# Editing an antibody against a response regulator receiver

A leucine in a surface loop, flanked by proline and methionine, is the landmark of this site on a response regulator receiver from Bacteroidota. Both chains of the starting antibody Fv meet it, while acidic residues, lysines and tyrosines make up much of the remaining site.

Target sequence: MRNLKNLLVDDDEISLMLSEMMFEKDSFFEEPKKFLDGTYALEYLKQDYSDDKTYAIILDINMPLMNGWEFLESIEPFVSAQNTYVFMLSSSSDQSDIEKSNTIDLVKGYFTKPLQTEHLNKIQELINK

Starting antibody: VH: EVQLQQSGAELVRPGSSVKISCKGSGYSFSLAYINWVKQRPGQGLEWIGQIYPNVDLTNYNGKFKGKATLTADKSSSTAYMQLSSLTSEDSAVYFCASFMYIRSERKDFWGQGTSVTVSS VL: DIVLTQSPASLTVSLGQRATISCRASESLKLHRTNVVHWYQQKPGQPPKLLIYRASYLASGIPARFSGSGSRTDFTLTINPVEADDVATYYCQQDYQYPFTFGGGTKLEIK

The two are predicted to dock like this:
């Protein structure tokens, strides 16, 4: 738990700023790593990923080069669901997206924007189990 | 609005080193991917490398490994490129540039360029 | 490395005419649903200026007489009509994969 890496992946800078503010208010979470682009988040994980770390990834669905689903497909070959917790963060509660997220082992939750205290509490619960 | 301000022209001797700065102003230096681009007089553009200061992630063009070293200081919103073991081949204008996607729109911000002249 | 080959190396056109510049990539630049290739204009003594991104999207503040097209390996920048302010060198650039690369440039002149 002390080696927890929080990643925010979203092409909206305001969304990143608001999510970062929520993490800064919470004493459990360290400062998140921010990415405006899934391709750069992917590059970071390729270099940083280790089995002895824990990753919490807050992932937007709609992004221009690599959407949230494509990002998940790209990391699946080298990350483990044992130490990698993905939470989709979307501006809408599209039922087809919610259903799709439930079929993916890496995805541990689906949140509607903006990121809220209750979401951080759920993340902490899942990681501390 | 993001602006990138580069340090001034350098006249240096062969075998020495030079460090060029690229200072960001505006709201999002911590989200910027700072690229460095070389342009020799009358010639095209050559990508040197990129640094993402948020996590100190660097990627280099293999041609410039050992020649260029990229660093950044988030607290001063400044990226740096050091060029070592200078030769006449290193005489060029060097640009820093941020290539970003914000809400699906590509936004480019370019520094004004820094002229480096290596004279014997 | 991905090589970007531009043609022609220089181009002379009359005011009001169409200019067409080609960029060919040694490998496909298509990432999922988009082509990761961009067009820049550079005037002497100035940094490059983004014109077109992801092959066909017009950058903010760029006149609609600039357009881009193409897919995978073959891309085109079109300037129509050409104006006096368009005298410059034009570059294609890819940031599809490291290392990022530029085309060799096309110098546009007006008769």
């Amino acid at each position: 738990m002390r080696n927890l890496k929080n990643l925010l992946v979203d092409d909206d800078e305001i969304s990143l700023m608001l999510s970062e503010m929520m993490f800064e208010k919470d004493s459990f979470f360290e400062e998140p790593k921010k990415f405006l682009d899934g391709t750069y988040a992917l590059e970071y994980l390729k270099q940083d990923y280790s089995d002895d770390k824990t990753y919490a990834i807050i992932l937007d669905i709609n992004m221009p080069l690599m959407n949230g689903w494509e990002f998940l497909e790209s990391i699946e070959p080298f990350v483990s669901a044992q130490n990698t917790y993905v939470f989709m963060l979307s501006s809408s509660s599209d039922q087809s997206d919610i259903e799709k997220s439930n079929t993916i082992d890496l995805v541990k939750g689906y949140f509607t924007k903006p990121l809220q205290t209750e979401h951080l509490n759920k993340i902490q619960e899942l990681i501390n189990k | 609005e993001v602006q990138l301000q580069q340090s001034g022209a350098e006249l240096v001797r062969p075998g020495s080193s030079v460090k060029i700065s690229c200072k960001g102003s505006g709201y999002s230096f911590s989200l910027a991917y700072i690229n460095w681009v070389k342009q020799r007089p009358g010639q095209g553009l050559e990508w040197i490398g990129q640094i993402y200061p948020n996590v100190d992630l660097t990627n280099y063009n293999g041609k410039f490994k050992g020649k260029a070293t990229l660093t950044a200081d988030k607290s001063s919103s400044t990226a740096y490129m050091q060029l070592s073991s200078l030769t006449s081949e290193d005489s060029a204008v060097y640009f820093c540039a941020s290539f970003m996607y914000i809400r699906s729109e590509r936004k480019d911000f370019w520094g004004q360029g820094t002229s480096v002249t290596v004279s014997s | 490395d991905i090589v970007l080959t531009q043609s022609p190396a220089s181009l002379t056109v009359s005011l009001g005419q169409r200019a067409t510049i080609s960029c060919r990539a040694s490998e496909s630049l298509k990432l999922h649903r988009t082509n990761v290739v961009h067009w820049y204009q550079q005037k002497p003594g100035q940094p490059p200026k983004l014109l077109i991104y992801r092959a066909s999207y017009l950058a903010s503040g760029i006149p609609a007489r600039f357009s881009g097209s193409g897919s995978r390996t073959d891309f085109t920048l079109t300037i129509n009509p050409v104006e006096a302010d368009d005298v410059a060198t034009y570059y294609c650039q890819q940031d599809y994969q490291y290392p990022f690369t530029f085309g060799g440039g096309t110098k546009l002149e007006i008769k």

All structures and binding outcomes here are computed, and none has been measured. Antibody residues are labelled heavy or light and numbered sequentially along each chain. Each step edits the working design, the best so far, and is compared with it.

## Step 1: heavy M100I

Heavy Met100, in CDR-H3, grazes target Leu36. Its replacement by isoleucine is predicted to be affinity-reducing. Isoleucine finds no lasting contact, and heavy Ser104 loses its side-chain hydrogen bond to target Asp11. Branching near the backbone may suit this loop less than flexible methionine, which stays.

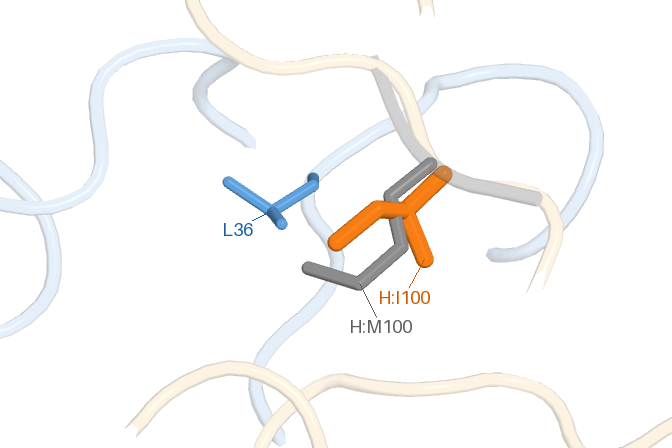
Heavy M100I beside target Leu36, with the old side chain gray, the new one orange and the target blue. Each close-up shows one of several predicted models, with close polar atoms joined by dashes; the discussion ignores those that don't recur across predictions.

## Step 2: heavy R103G

Heavy Arg103, in CDR-H3, makes a backbone-to-backbone hydrogen bond with target Asp11, rests against Asp12 and forms a salt bridge with Glu13. The binder bearing R103G underperforms the working design in the prediction. Glycine gives up these contacts and only brushes target Pro64. Losing positive charge beside an acidic stretch, and loosening the loop, probably outweighs the hydrogen bonds gained elsewhere. Arginine stays.

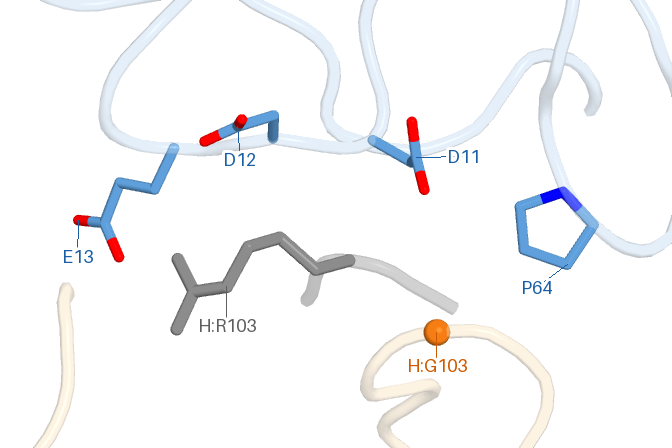
Heavy R103G with target Asp11, Asp12, Glu13 and Pro64.

## Step 3: heavy S28T, heavy I102N and light H32Y

Heavy Ser28 in CDR-H1 has no stable contact, heavy Ile102 in CDR-H3 skims target Asp11, Glu13 and Leu36, and light His32 in CDR-L1 lies against target Glu70. With these edits, the modelled complex seems more tightly bound, and all three are carried forward.

Heavy Thr28 just reaches target Glu13, whose backbone now hydrogen-bonds to heavy Asn102. Light Tyr32 covers target Met66 and Glu70 and hydrogen-bonds to Ser74. Better polar pairing and broader packing may both contribute, but this step cannot separate them.

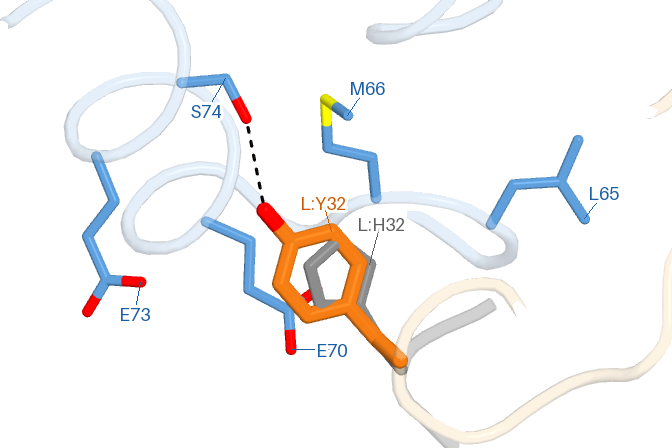
Light H32Y with target Met66, Glu70, Ser74 and their neighbours.

## Step 4: heavy N54D, light Y32G and light T34S

Heavy Asn54, in CDR-H2, hydrogen-bonds to the backbone of target Lys34. In CDR-L1, light Tyr32 meets target Met66, Glu70 and Ser74, and light Thr34 leans on target Leu65. The variant's predicted interaction loses much strength against the working design, and the set is dropped.

Heavy Asp54 adds a salt bridge to target Lys34, but both smaller light residues keep only faint contacts, and heavy Asn102 loses its hydrogen bond. Removing the tyrosine ring is a plausible cost, though it is not isolated.

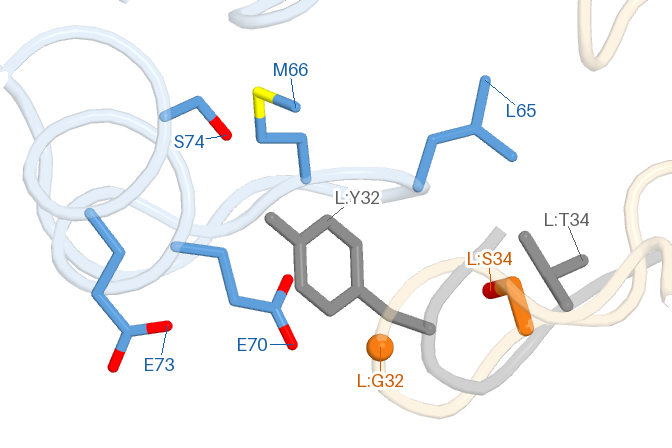
Light Y32G and T34S with target Leu65, Met66, Glu70 and Ser74.

## Step 5: heavy Y33S

Heavy Tyr33, in CDR-H1, sits against target Tyr40. In sum, Y33S is predicted to be a neutral change. Serine still touches that tyrosine and adds a hydrogen bond to it, which may offset the lost ring. The working design keeps tyrosine.

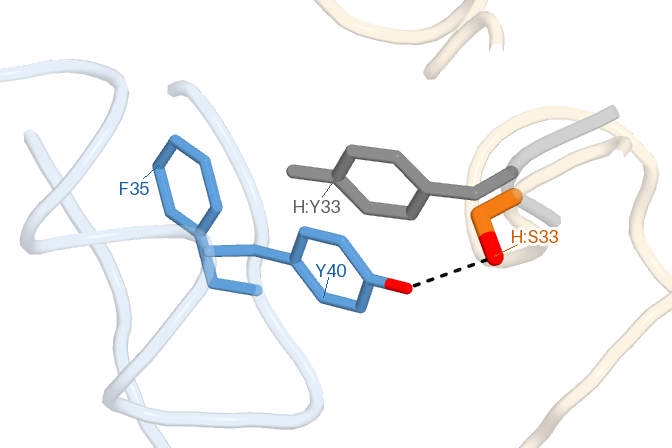
Heavy Y33S with target Phe35 and Tyr40.

## Step 6: light T34A

Light Thr34 rests on target Leu65. The edit to alanine is computed to be affinity-neutral. Alanine scarcely reaches the leucine, while heavy Ser30 gains a hydrogen bond to target Lys34. The threonine's packing seems modest in value or easily compensated. The edit is not adopted.

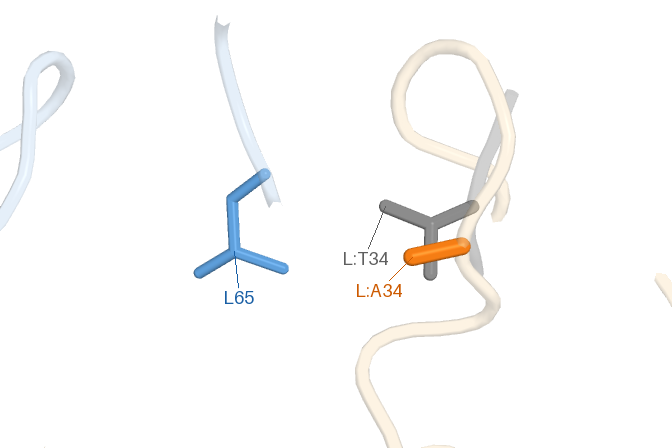
Light T34A beside target Leu65.

## Step 7: heavy F99I

Heavy Phe99, at the start of CDR-H3, makes only glancing contact with target Tyr40. The binder bearing F99I is predicted to outperform the working design, and the edit is kept.

Isoleucine has no persistent target contact. Elsewhere, light Arg54 gains a salt bridge to target Asp37, and heavy Tyr101 leaves target Leu65. The benefit is probably indirect, perhaps through a shift in how the loops sit.

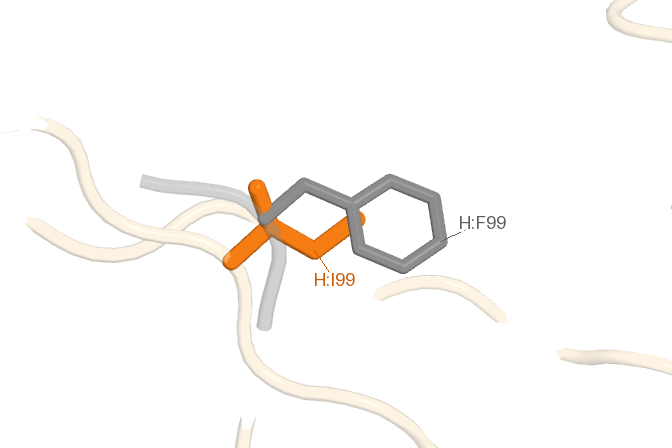
Heavy F99I, with no target residue near enough to draw.

## Step 8: heavy N54D

Heavy Asn54 holds the backbone of target Lys34 by a hydrogen bond. With N54D alone, the modelled complex seems more tightly bound, and aspartate joins the working design.

It keeps that bond, lies against the lysine and forms a salt bridge with it. Adding a complementary charge with little change in shape likely explains the gain. The loss in step 4 therefore probably came from the light-chain edits, although the background has since changed.

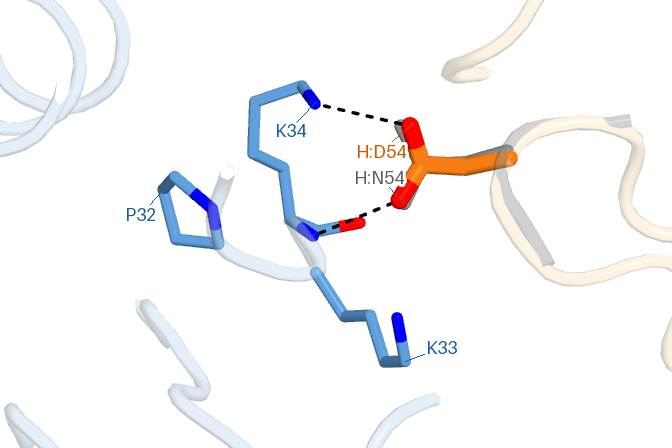
Heavy N54D with target Pro32, Lys33 and Lys34.

## Step 9: heavy N102T

Heavy Asn102 hydrogen-bonds to the backbone of target Glu13. The computed interaction of the N102T variant loses a great deal of strength against the working design. Threonine bonds to the backbone of target Asp11 instead. Its shorter, branched side chain apparently cannot reproduce the amide's geometry, and a bond to another partner is no substitute. Asparagine stays.

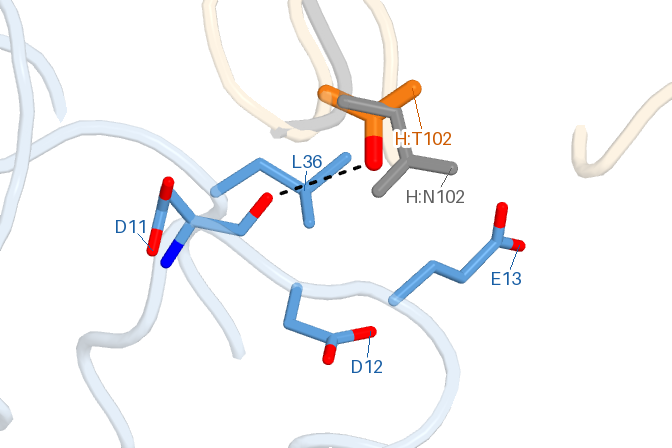
Heavy N102T with target Asp11, Asp12, Glu13 and Leu36.

## Step 10: heavy L31F

Heavy Leu31, in CDR-H1, nestles among target Met17, Lys34 and Leu36. The prediction for L31F amounts to a setback. Phenylalanine trades target Met17 for Glu13 and Leu16. Meanwhile, heavy Thr28 loses a hydrogen bond to target Glu13, and heavy Tyr52 and Asp54 lose some packing. The larger ring seems to displace its neighbours, and leucine is retained.

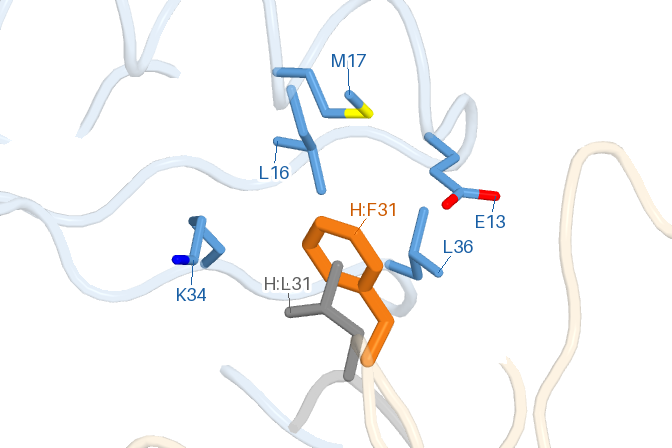
Heavy L31F with target Glu13, Leu16, Met17, Lys34 and Leu36.

## Step 11: heavy N102I

This edit returns heavy Asn102, bonded to the backbone of target Glu13, to its starting identity. It is predicted to be strongly affinity-reducing and is discarded. Isoleucine, whose side chain cannot hydrogen-bond, only grazes target Asp11, Glu13 and Leu36, and heavy Arg103 comes away from target Asp12. The reversal isolates one edit from step 3 and suggests that the asparagine helps anchor CDR-H3.

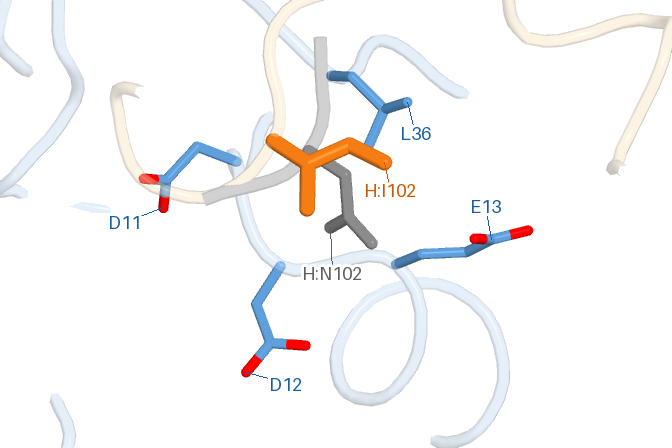
Heavy N102I with target Asp11, Asp12, Glu13 and Leu36.

## Step 12: light T34R

Light Thr34 lies against target Leu65. The binder bearing T34R is expected to underperform the working design by a wide margin. Arginine hydrogen-bonds to the backbone of target Met63, Pro64 and Leu65, but light Leu31 loses its contact with that leucine and light Arg54 its salt bridge to target Asp37. Since alanine is tolerated, added bulk or charge is the likely problem. Threonine stays.

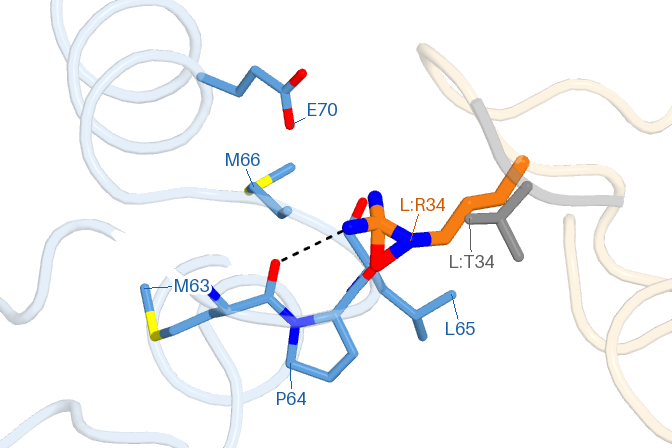
Light T34R with target Met63, Pro64, Leu65, Met66 and Glu70.

## Step 13: light Y98Q

Light Tyr98, in CDR-L3, rests against target Glu43. With Y98Q, the modelled complex seems about as tightly bound. Glutamine hardly meets the glutamate, and heavy Asn59 loses a hydrogen bond to target Gln47, suggesting that neither contact is decisive. The edit is not carried forward.

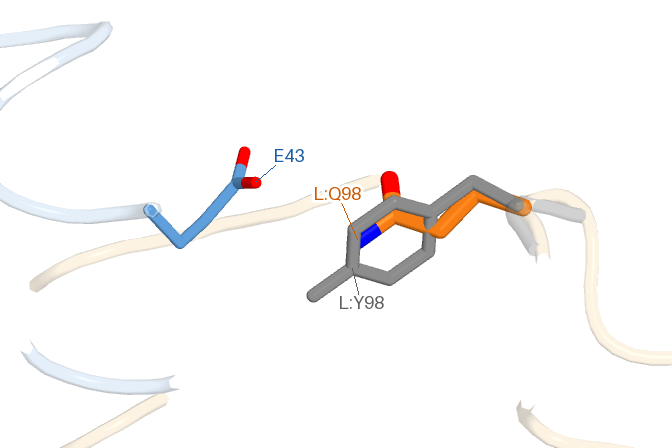
Light Y98Q beside target Glu43.

## Step 14: heavy Y33D, heavy N59Q and light Y32F

Heavy Tyr33 touches target Tyr40, heavy Asn59 in CDR-H2 meets target Glu43 and Gln47, and light Tyr32 spans target Met66, Glu70 and Ser74. The variant's predicted interaction is far weaker than the working design's, and the edits are dropped.

Heavy Asp33 hydrogen-bonds to target Tyr40, and heavy Gln59 to target Glu43. Light Phe32 keeps the ring contacts but lacks the hydroxyl that bonds to target Ser74, and light Arg54 loses its salt bridge. These losses, or a new negative charge near an acidic surface, could be responsible, but no single edit can be blamed.

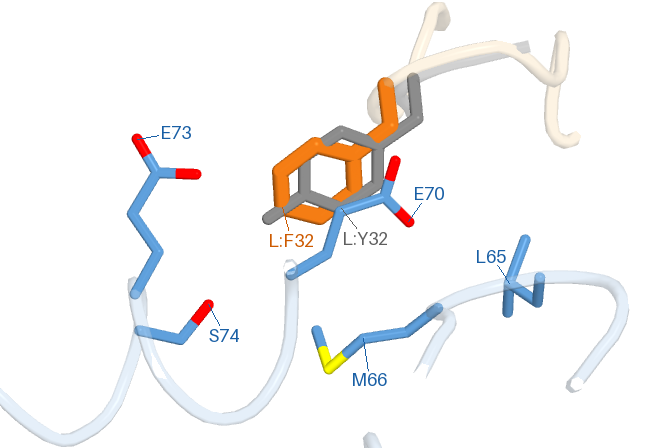
Light Y32F with target Met66, Glu70, Ser74 and their neighbours.

## Step 15: heavy Y33N, L57Q and M100P

Heavy Tyr33 contacts target Tyr40, heavy Leu57 in CDR-H2 lies along target Glu43, Tyr44 and Gln47, and heavy Met100 now rests on target Leu36. Together, the edits are a large predicted setback and are not kept. The variant cannot be placed reliably on the target, so contacts offer no explanation. Proline might distort CDR-H3, or glutamine might suit the target helix less than leucine does.

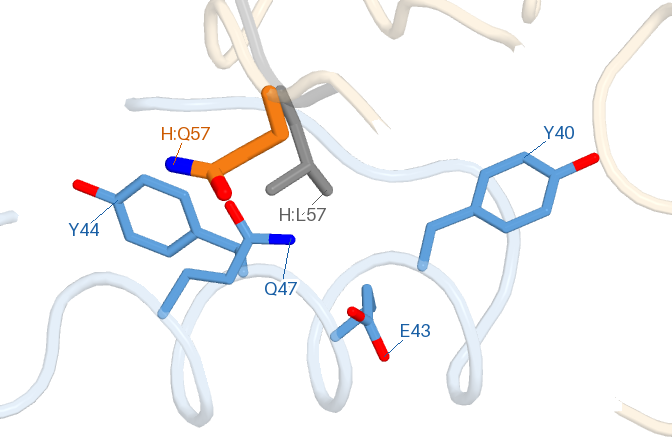
Heavy L57Q, laid onto the earlier design's pose, with target Tyr40, Glu43, Tyr44 and Gln47.

## The resulting design

The best design is that of step 8, carrying heavy S28T, N54D, F99I and I102N with light H32Y. It is predicted to bind far better than the start, and its interface is modelled with confidence.

Final antibody: VH: EVQLQQSGAELVRPGSSVKISCKGSGYTFSLAYINWVKQRPGQGLEWIGQIYPDVDLTNYNGKFKGKATLTADKSSSTAYMQLSSLTSEDSAVYFCASIMYNRSERKDFWGQGTSVTVSS VL: DIVLTQSPASLTVSLGQRATISCRASESLKLYRTNVVHWYQQKPGQPPKLLIYRASYLASGIPARFSGSGSRTDFTLTINPVEADDVATYYCQQDYQYPFTFGGGTKLEIK

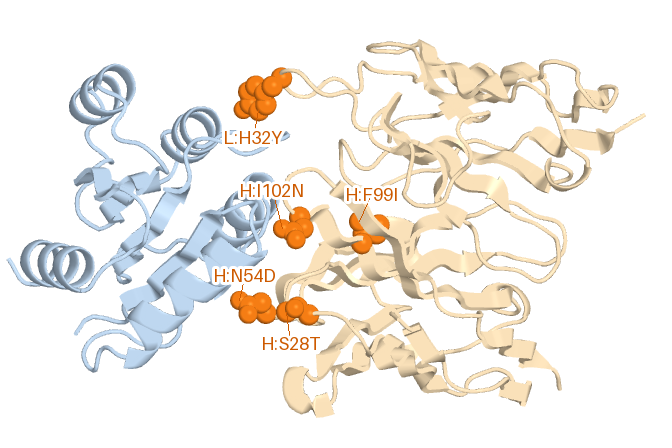
The whole final complex, with the target pale blue, the binder pale orange and side chains that differ from the start as orange spheres.

## What this target wants from a binder

Along target Asp11 to Glu13, the predictions favor asparagine at heavy 102, whose amide reaches the backbone, and arginine over glycine at heavy 103, although its starting salt bridge is absent from the final model. Around target Lys34 and Leu36, they favor aspartate at heavy 54, a moderately sized leucine at heavy 31 and flexible methionine at heavy 100. Isoleucine is preferred to phenylalanine at heavy 99, apparently for indirect reasons.

Beside target Leu65, the predictions favor a small side chain at light 34. Tyrosine at light 32 offers a ring to target Met66 and Glu70 and a hydroxyl to Ser74, though its support comes only from combined edits. Heavy 33 tolerates serine, and light 98 tolerates glutamine.

The edits to avoid, by these predictions, are threonine or isoleucine at heavy 102, glycine at heavy 103, isoleucine at heavy 100, phenylalanine at heavy 31 and arginine at light 34. The last two make new contacts while their neighbours lose others, so an edit is best judged across the whole interface.